User: How does a binder grip a surface where positively charged arginines lie among hydrophobic side chains and exposed loop backbone? That is the problem at this site on a tetrapod DUF4174 domain-containing protein, and the starting design is a helical minibinder.

Target: MSIIIFFAMSNTVMKINVVLRNAVEFLDQFYEKRRIVVLSTPTAADFYYRLQVGTLQQAQCGLDLRHVTVIELFGVYPTYIGRIGRMLLPPALGLQLRLLLRIPENRYQMVVLDKHGVDKERYIMPINNSDLFTLIDGFPLRKDEMKFQAEVGHTCN

Starting binder: SNEELVKQFLESLENGDLEGVMEAYLELVEKNGIKAPREFYRELKKQGADGYRTALLNIIQIALDELKDEDEEAYEAFKALKEAVEED

Predicted complex (target, then binder):
Amino acid sequence: MSIIIFFAMSNTVMKINVVLRNAVEFLDQFYEKRRIVVLSTPTAADFYYRLQVGTLQQAQCGLDLRHVTVIELFGVYPTYIGRIGRMLLPPALGLQLRLLLRIPENRYQMVVLDKHGVDKERYIMPINNSDLFTLIDGFPLRKDEMKFQAEVGHTCN
Amino acid sequence: SNEELVKQFLESLENGDLEGVMEAYLELVEKNGIKAPREFYRELKKQGADGYRTALLNIIQIALDELKDEDEEAYEAFKALKEAVEED
């Protein structure tokens, strides 16, 4: 376990580590099941956020084919909102995820995790779907998925 | 009452219940008509914690994104709320 996000405090450090465990436990639900794209922004009106989320929405089939779950994190201290589609995350979880993944709250950032929860890449500006998919297609487990999908005719056309 | 509906809105947000968030505001719209954005925002200012405006704008945009092409009447209601908050 790492406490890199928090400055060292006596008993407070131990309590913060317990709180971050909830974020680790949350992400463990996706282990070997889903790849994760985290979109983090100070506001939902952020220009980069709006461009990136709109771009991803145009390629939903490609995201589904790659088993991508998009987690969106909004806000700055003291109010945080997180979501996956229509499901709102507990507000503390959004903050915990940002702390765990070292995501700044005051600027747009996108973080891409593989199916083992490994931080593979992050972006401070929007990227197109072709570049995102090329990145993901090099992740662990993806080549076997692609072979199977080609065999059964699962494509985005 | 408007006070109770805004309390329900905030409780639904805290509980991660987006449907409850939307239902609370839409019920307030039914009771207040075109005054709903003003009445909601006035009451939210009384009940809100630090950062309530930014949180409100974020949740409104989430609702707009989910309601687009799904419920035009609800979408327009949240759009009117967004405009009222942005003018403040």

Advisor: Burying the hydrophobic parts must be balanced against leaving polar groups without partners. All structures and binding effects here are model predictions, and experiments might show something different.

User: Binder L18 packs against target R86 and L88. What is L18->S predicted to do to binding?

Advisor: It weakens binding, and no reliable pose emerges. Serine is probably too small and polar to replace leucine's nonpolar contact. The starting design remains the parent sequence.

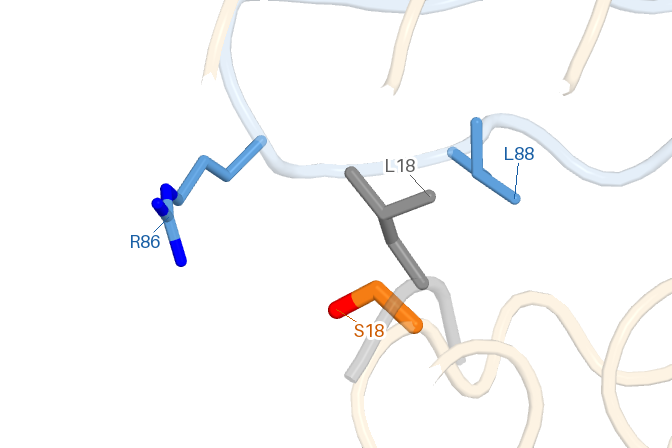
L18->S overlaid on the earlier pose near R86 and L88, with the old side chain gray, the new one orange and target residues blue. Each close-up shows one of several predicted models, with close polar atoms joined by dashes; only those that persist from model to model count as bonds in the text.

User: Binder N58 hydrogen-bonds to the target's A44 backbone and touches F74. Binder D65 forms salt bridges with target R50 and R83, and E66 with R83 and R86. Is N58->Q, D65->Q and E66->N predicted to be enhancing, neutral or detrimental?

Advisor: Detrimental, with the binder's placement uncertain. Neutral amides cannot form salt bridges, a plausible cost, though the longer side chain at 58 could also matter.

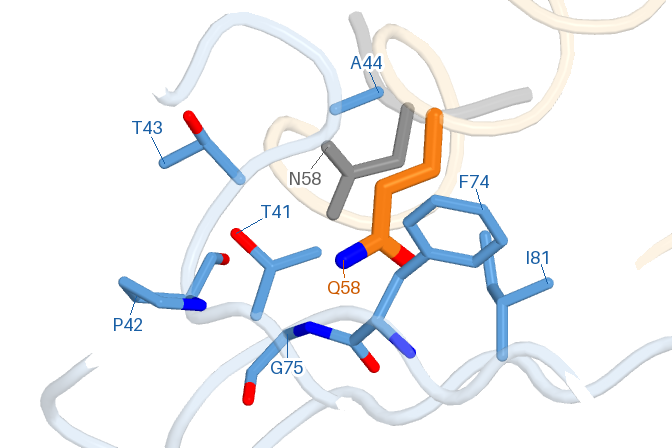
N58->Q overlaid on the earlier pose near target A44 and F74.

User: Binder E19 pairs with target R86, which L18 also touches. Is a variant with L18->M, E19->W and N58->R expected to bind worse?

Advisor: Yes, worse, and it has no dependable pose. Removing an acid and adding an arginine likely suits this positive surface poorly.

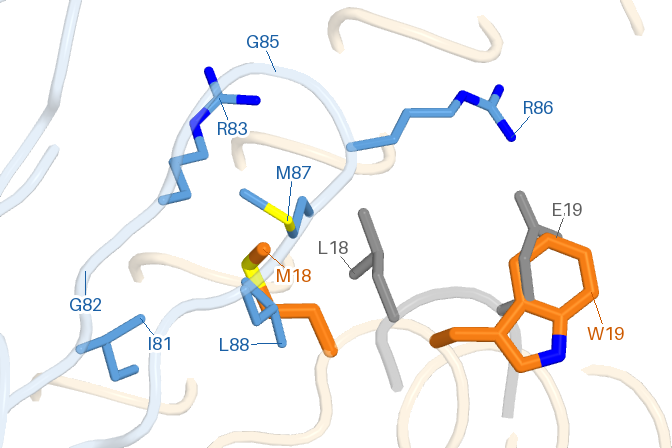
E19->W and L18->M overlaid on the earlier pose near target R86 and L88.

User: Binder T54 has no steady contact, while E66 holds target R83 and R86. What do T54->I and E66->L do?

Advisor: They weaken predicted binding and leave the pose unresolved. Leucine cannot pair with an arginine's charge, so I suspect position 66, but it is not changed alone.

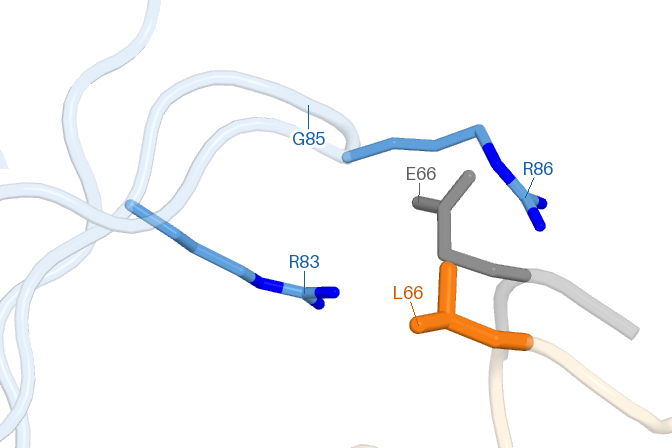
E66->L beside target R83 and R86.

User: Neither L44 in the binder's third helix nor A84 in its fifth touches the target steadily. How would you classify L44->I with A84->V?

Advisor: Enhancing, by prediction, and both enter the parent sequence. The new residues also lack steady contacts, so the interface does not explain the gain.

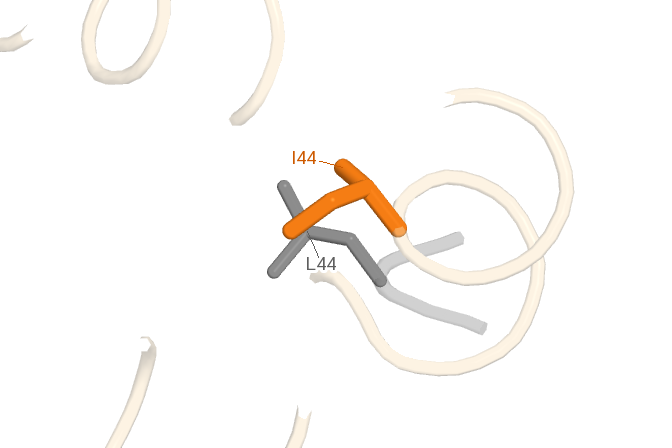
Binder L44->I, with no target residue close enough to draw.

User: Binder K31 and E43, in the second and third helices, also lack steady contacts. Will K31->E with E43->V bind worse?

Advisor: No, about equally in the model. Both stay off the interface, and neither is kept.

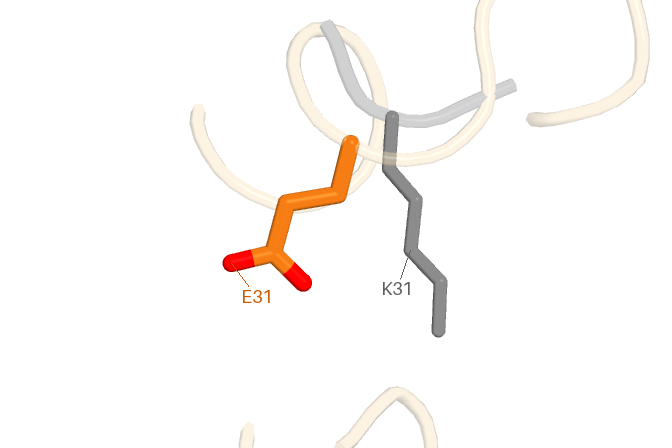
K31->E, with no target residue close enough to draw.

User: Q61, in the binder's fourth helix, rests against target A44. What does Q61->I do?

Advisor: It weakens predicted binding, and the binder cannot be placed with confidence. Isoleucine seems a reasonable neighbor for alanine, so the contacts offer no clear explanation in this parent sequence.

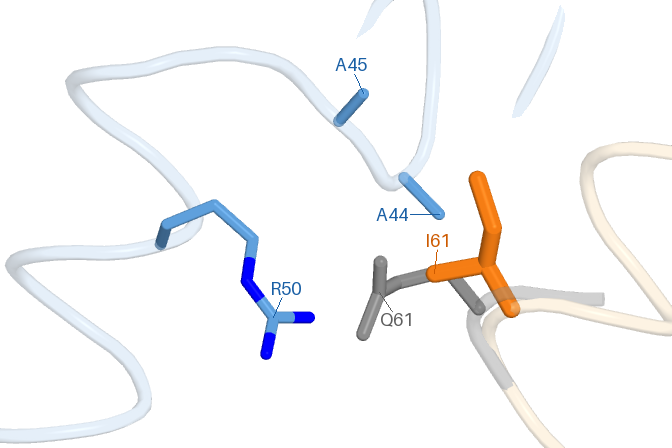
Q61->I near target A44, A45 and R50.

User: Binder N58 still meets the target's A44 backbone and F74. Is N58->D alone enhancing, neutral or detrimental?

Advisor: Enhancing, according to the model, so it joins the parent sequence. D58 keeps the backbone hydrogen bond and packs against A44 instead of F74. Aspartate has nearly asparagine's shape, and its charge probably makes it a better acceptor for a backbone NH.

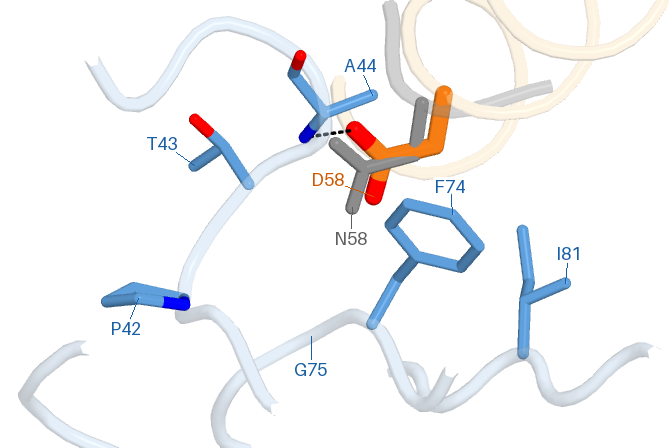
N58->D near target T43, A44 and F74.

User: Binder K31 and the loop residue G48 make no lasting target contact. Is K31->E with G48->V going to bind worse?

Advisor: No, predicted binding is about the same. Neither gains a contact, and the parent sequence stays as it is.

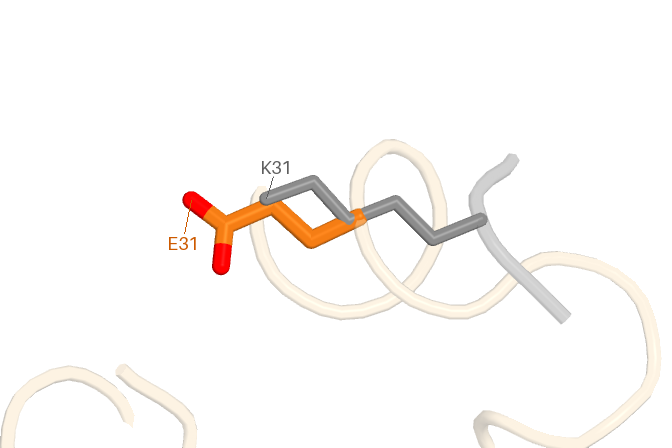
K31->E, with no target residue in range.

User: Binder D58 bonds to the target's A44 backbone, and Q61 now touches A44 and R50. What do D58->M and Q61->W do?

Advisor: They greatly weaken predicted binding, leaving no trustworthy pose. Methionine is a poor substitute for that hydrogen-bond acceptor, and tryptophan may crowd the target's loop.

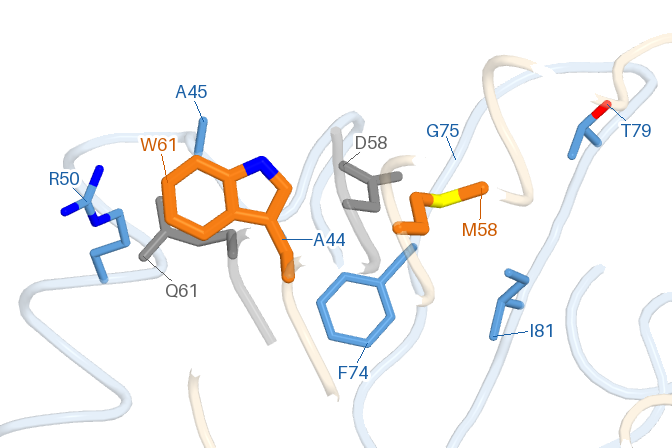
D58->M and Q61->W near target A44, A45, R50 and F74.

User: Binder G51, in a loop, grazes target P78 and T79, and T54 grazes T79. How do you classify G51->A, T54->G and Q61->I, the last at the A44 and R50 contact?

Advisor: Strongly detrimental in the prediction, with no settled pose. Glycine at 54 may loosen the fourth helix, which carries much of the interface, but these mutations cannot be separated.

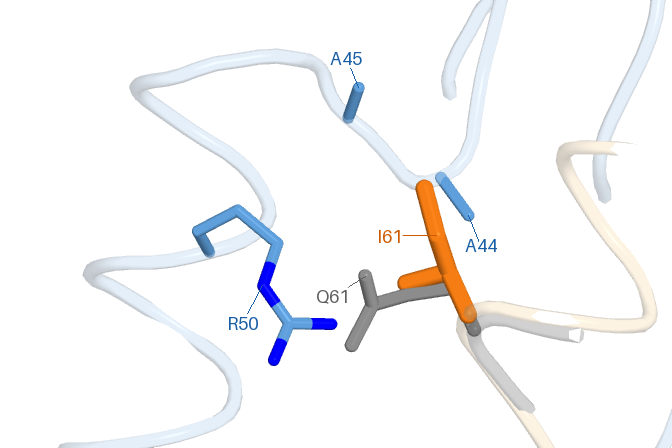
Q61->I beside target A44, A45 and R50.

User: From those same G51 and Q61 contacts, will G51->W with Q61->I bind worse?

Advisor: No, far better by prediction, and both are carried forward. I61 packs against target A44 and A45, while W51 has no steady contact. Elsewhere, binder M22 gains packing on target R86, D58 on T43, and E70 forms a salt bridge with R86. The binder may be seating differently. Since Q61->I fares poorly in the earlier variants, its value appears to depend on context, and neither mutation earns sole credit.

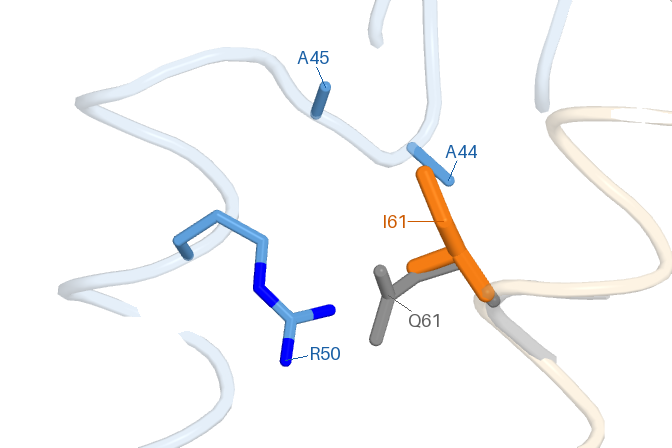
Q61->I with target A44, A45 and R50.

User: Binder E66 pairs with target R83 and R86, and E70 with R86. What do E66->K and E70->I do?

Advisor: They sharply weaken predicted binding, and the pose becomes uncertain. Both acids are gone, and lysine probably repels the arginines.

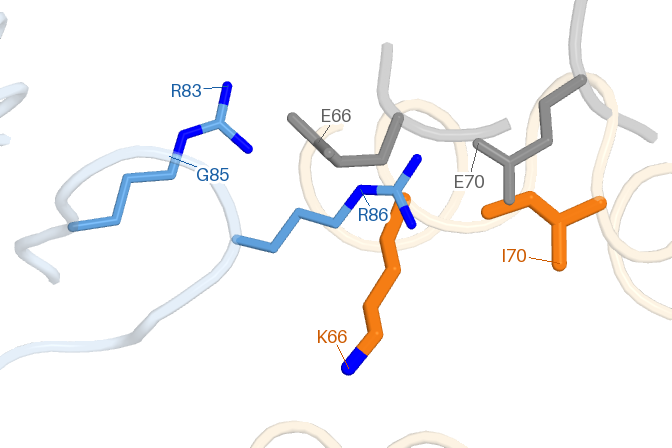
E66->K and E70->I near target R83 and R86.

User: Binder L13 just brushes target L88, while I34 and A77 have no steady contacts. Are L13->I, I34->A and A77->N together enhancing, neutral or detrimental?

Advisor: Enhancing, as modelled, and all enter the parent sequence. I13 still only brushes L88 and the others stay clear, so these contacts do not account for the gain.

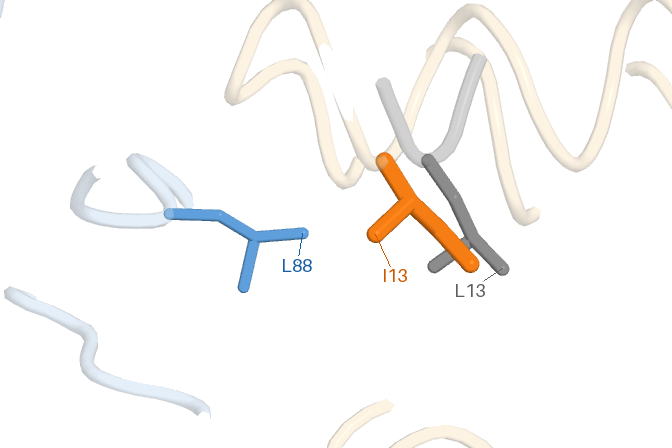
L13->I near target L88.

User: Binder L18 now packs on target R86 and shares a backbone hydrogen bond with it. Binder I59 packs on target I81 and L88, and E66 holds R83 and R86. Will L18->F, I59->E and E66->I bind worse?

Advisor: Yes, much worse in the prediction, with no reliable placement. Putting a charge against hydrophobic residues and a hydrocarbon against arginines likely mismatches both patches. Phenylalanine's share is unclear.

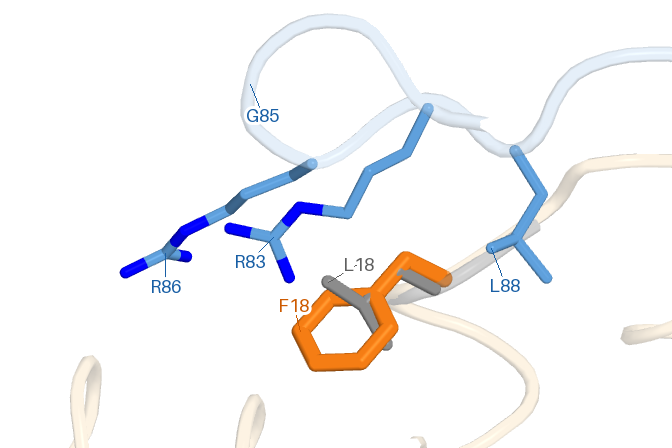
L18->F near target R86 and L88.

User: Binder L18 and E70 contact target R86, and D58 bonds to the A44 backbone. What do L18->V, D58->S and E70->Y do?

Advisor: They greatly weaken predicted binding, and no convincing pose remains. Valine and serine may be too short to preserve those contacts, and tyrosine cannot replace the salt bridge.

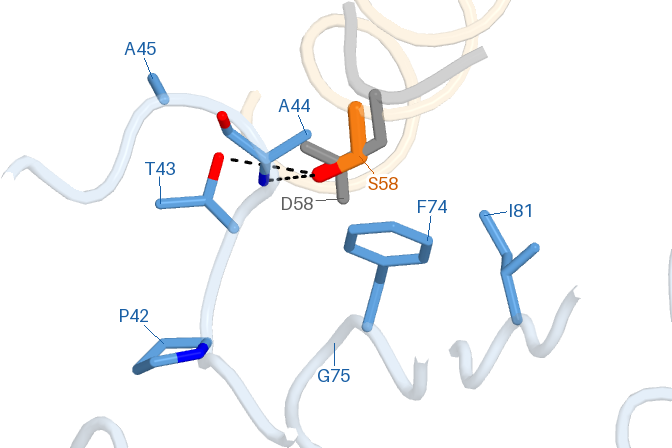
D58->S near target T43, A44 and F74.

User: Binder D58 meets target A44, and I61 covers A44 and A45. How would you classify D58->N with I61->E?

Advisor: Strongly detrimental, by prediction. N58 keeps the backbone hydrogen bond and returns to target F74, while E61 touches only A44. Binder I62 gains packing on target L88, and D65 a salt bridge with R83, but L18's backbone bond and M22's packing with R86 disappear. Giving up aspartate and placing a charge beside the alanines may shift the whole binder.

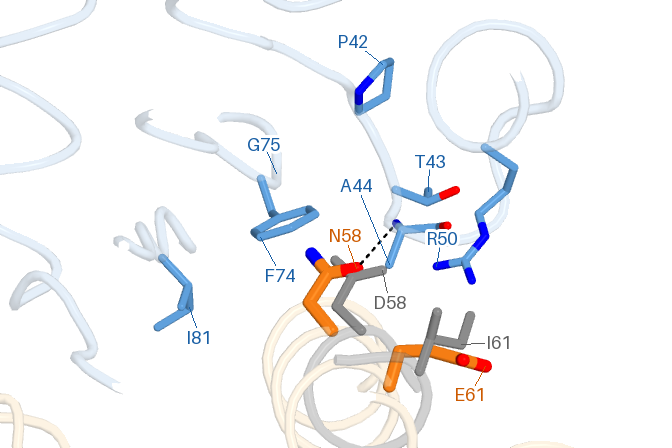
D58->N and I61->E near target A44, R50 and F74.

User: Which design comes out best overall?

Advisor: The one carrying L13->I, I34->A, L44->I, G51->W, N58->D, Q61->I, A77->N and A84->V. It has a confidently modelled interface and is predicted to bind far better than the start.

Final binder: SNEELVKQFLESIENGDLEGVMEAYLELVEKNGAKAPREFYREIKKQGADWYRTALLDIIIIALDELKDEDEEAYENFKALKEVVEED

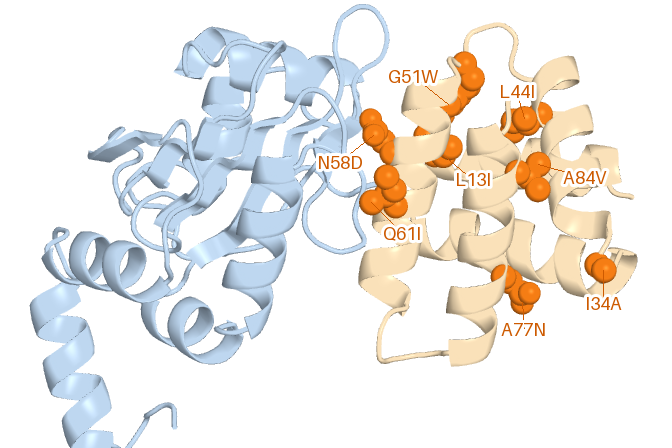
The final complex, with the target pale blue, the binder pale orange and side chains that differ from the start as orange spheres.

User: What does this target want from a binder?

Advisor: The predictions favor acids facing its arginines: binder E19 and E70 at R86, E66 at R83 and R86, and D65 at R50. They also favor a short acceptor, preferably aspartate, at binder 58 for the target's A44 backbone.

Nonpolar packing completes the interface, with binder L18 and M22 along target R86, I59 on I81 and L88, I62 on F74 and R83, and Y52 on P78. The backbones of binder G16 and L18 bond to those of target L88 and R86. Isoleucine at 61 suits target A44 and A45, but is favored only in designs that also carry W51 and D58.

The predictions argue against serine at 18, removing or reversing the acidic charges, bulky residues at 58, and charges at 59 or 61. Apart from the serine, those warnings rest on combined mutations, so they are less certain for any single position.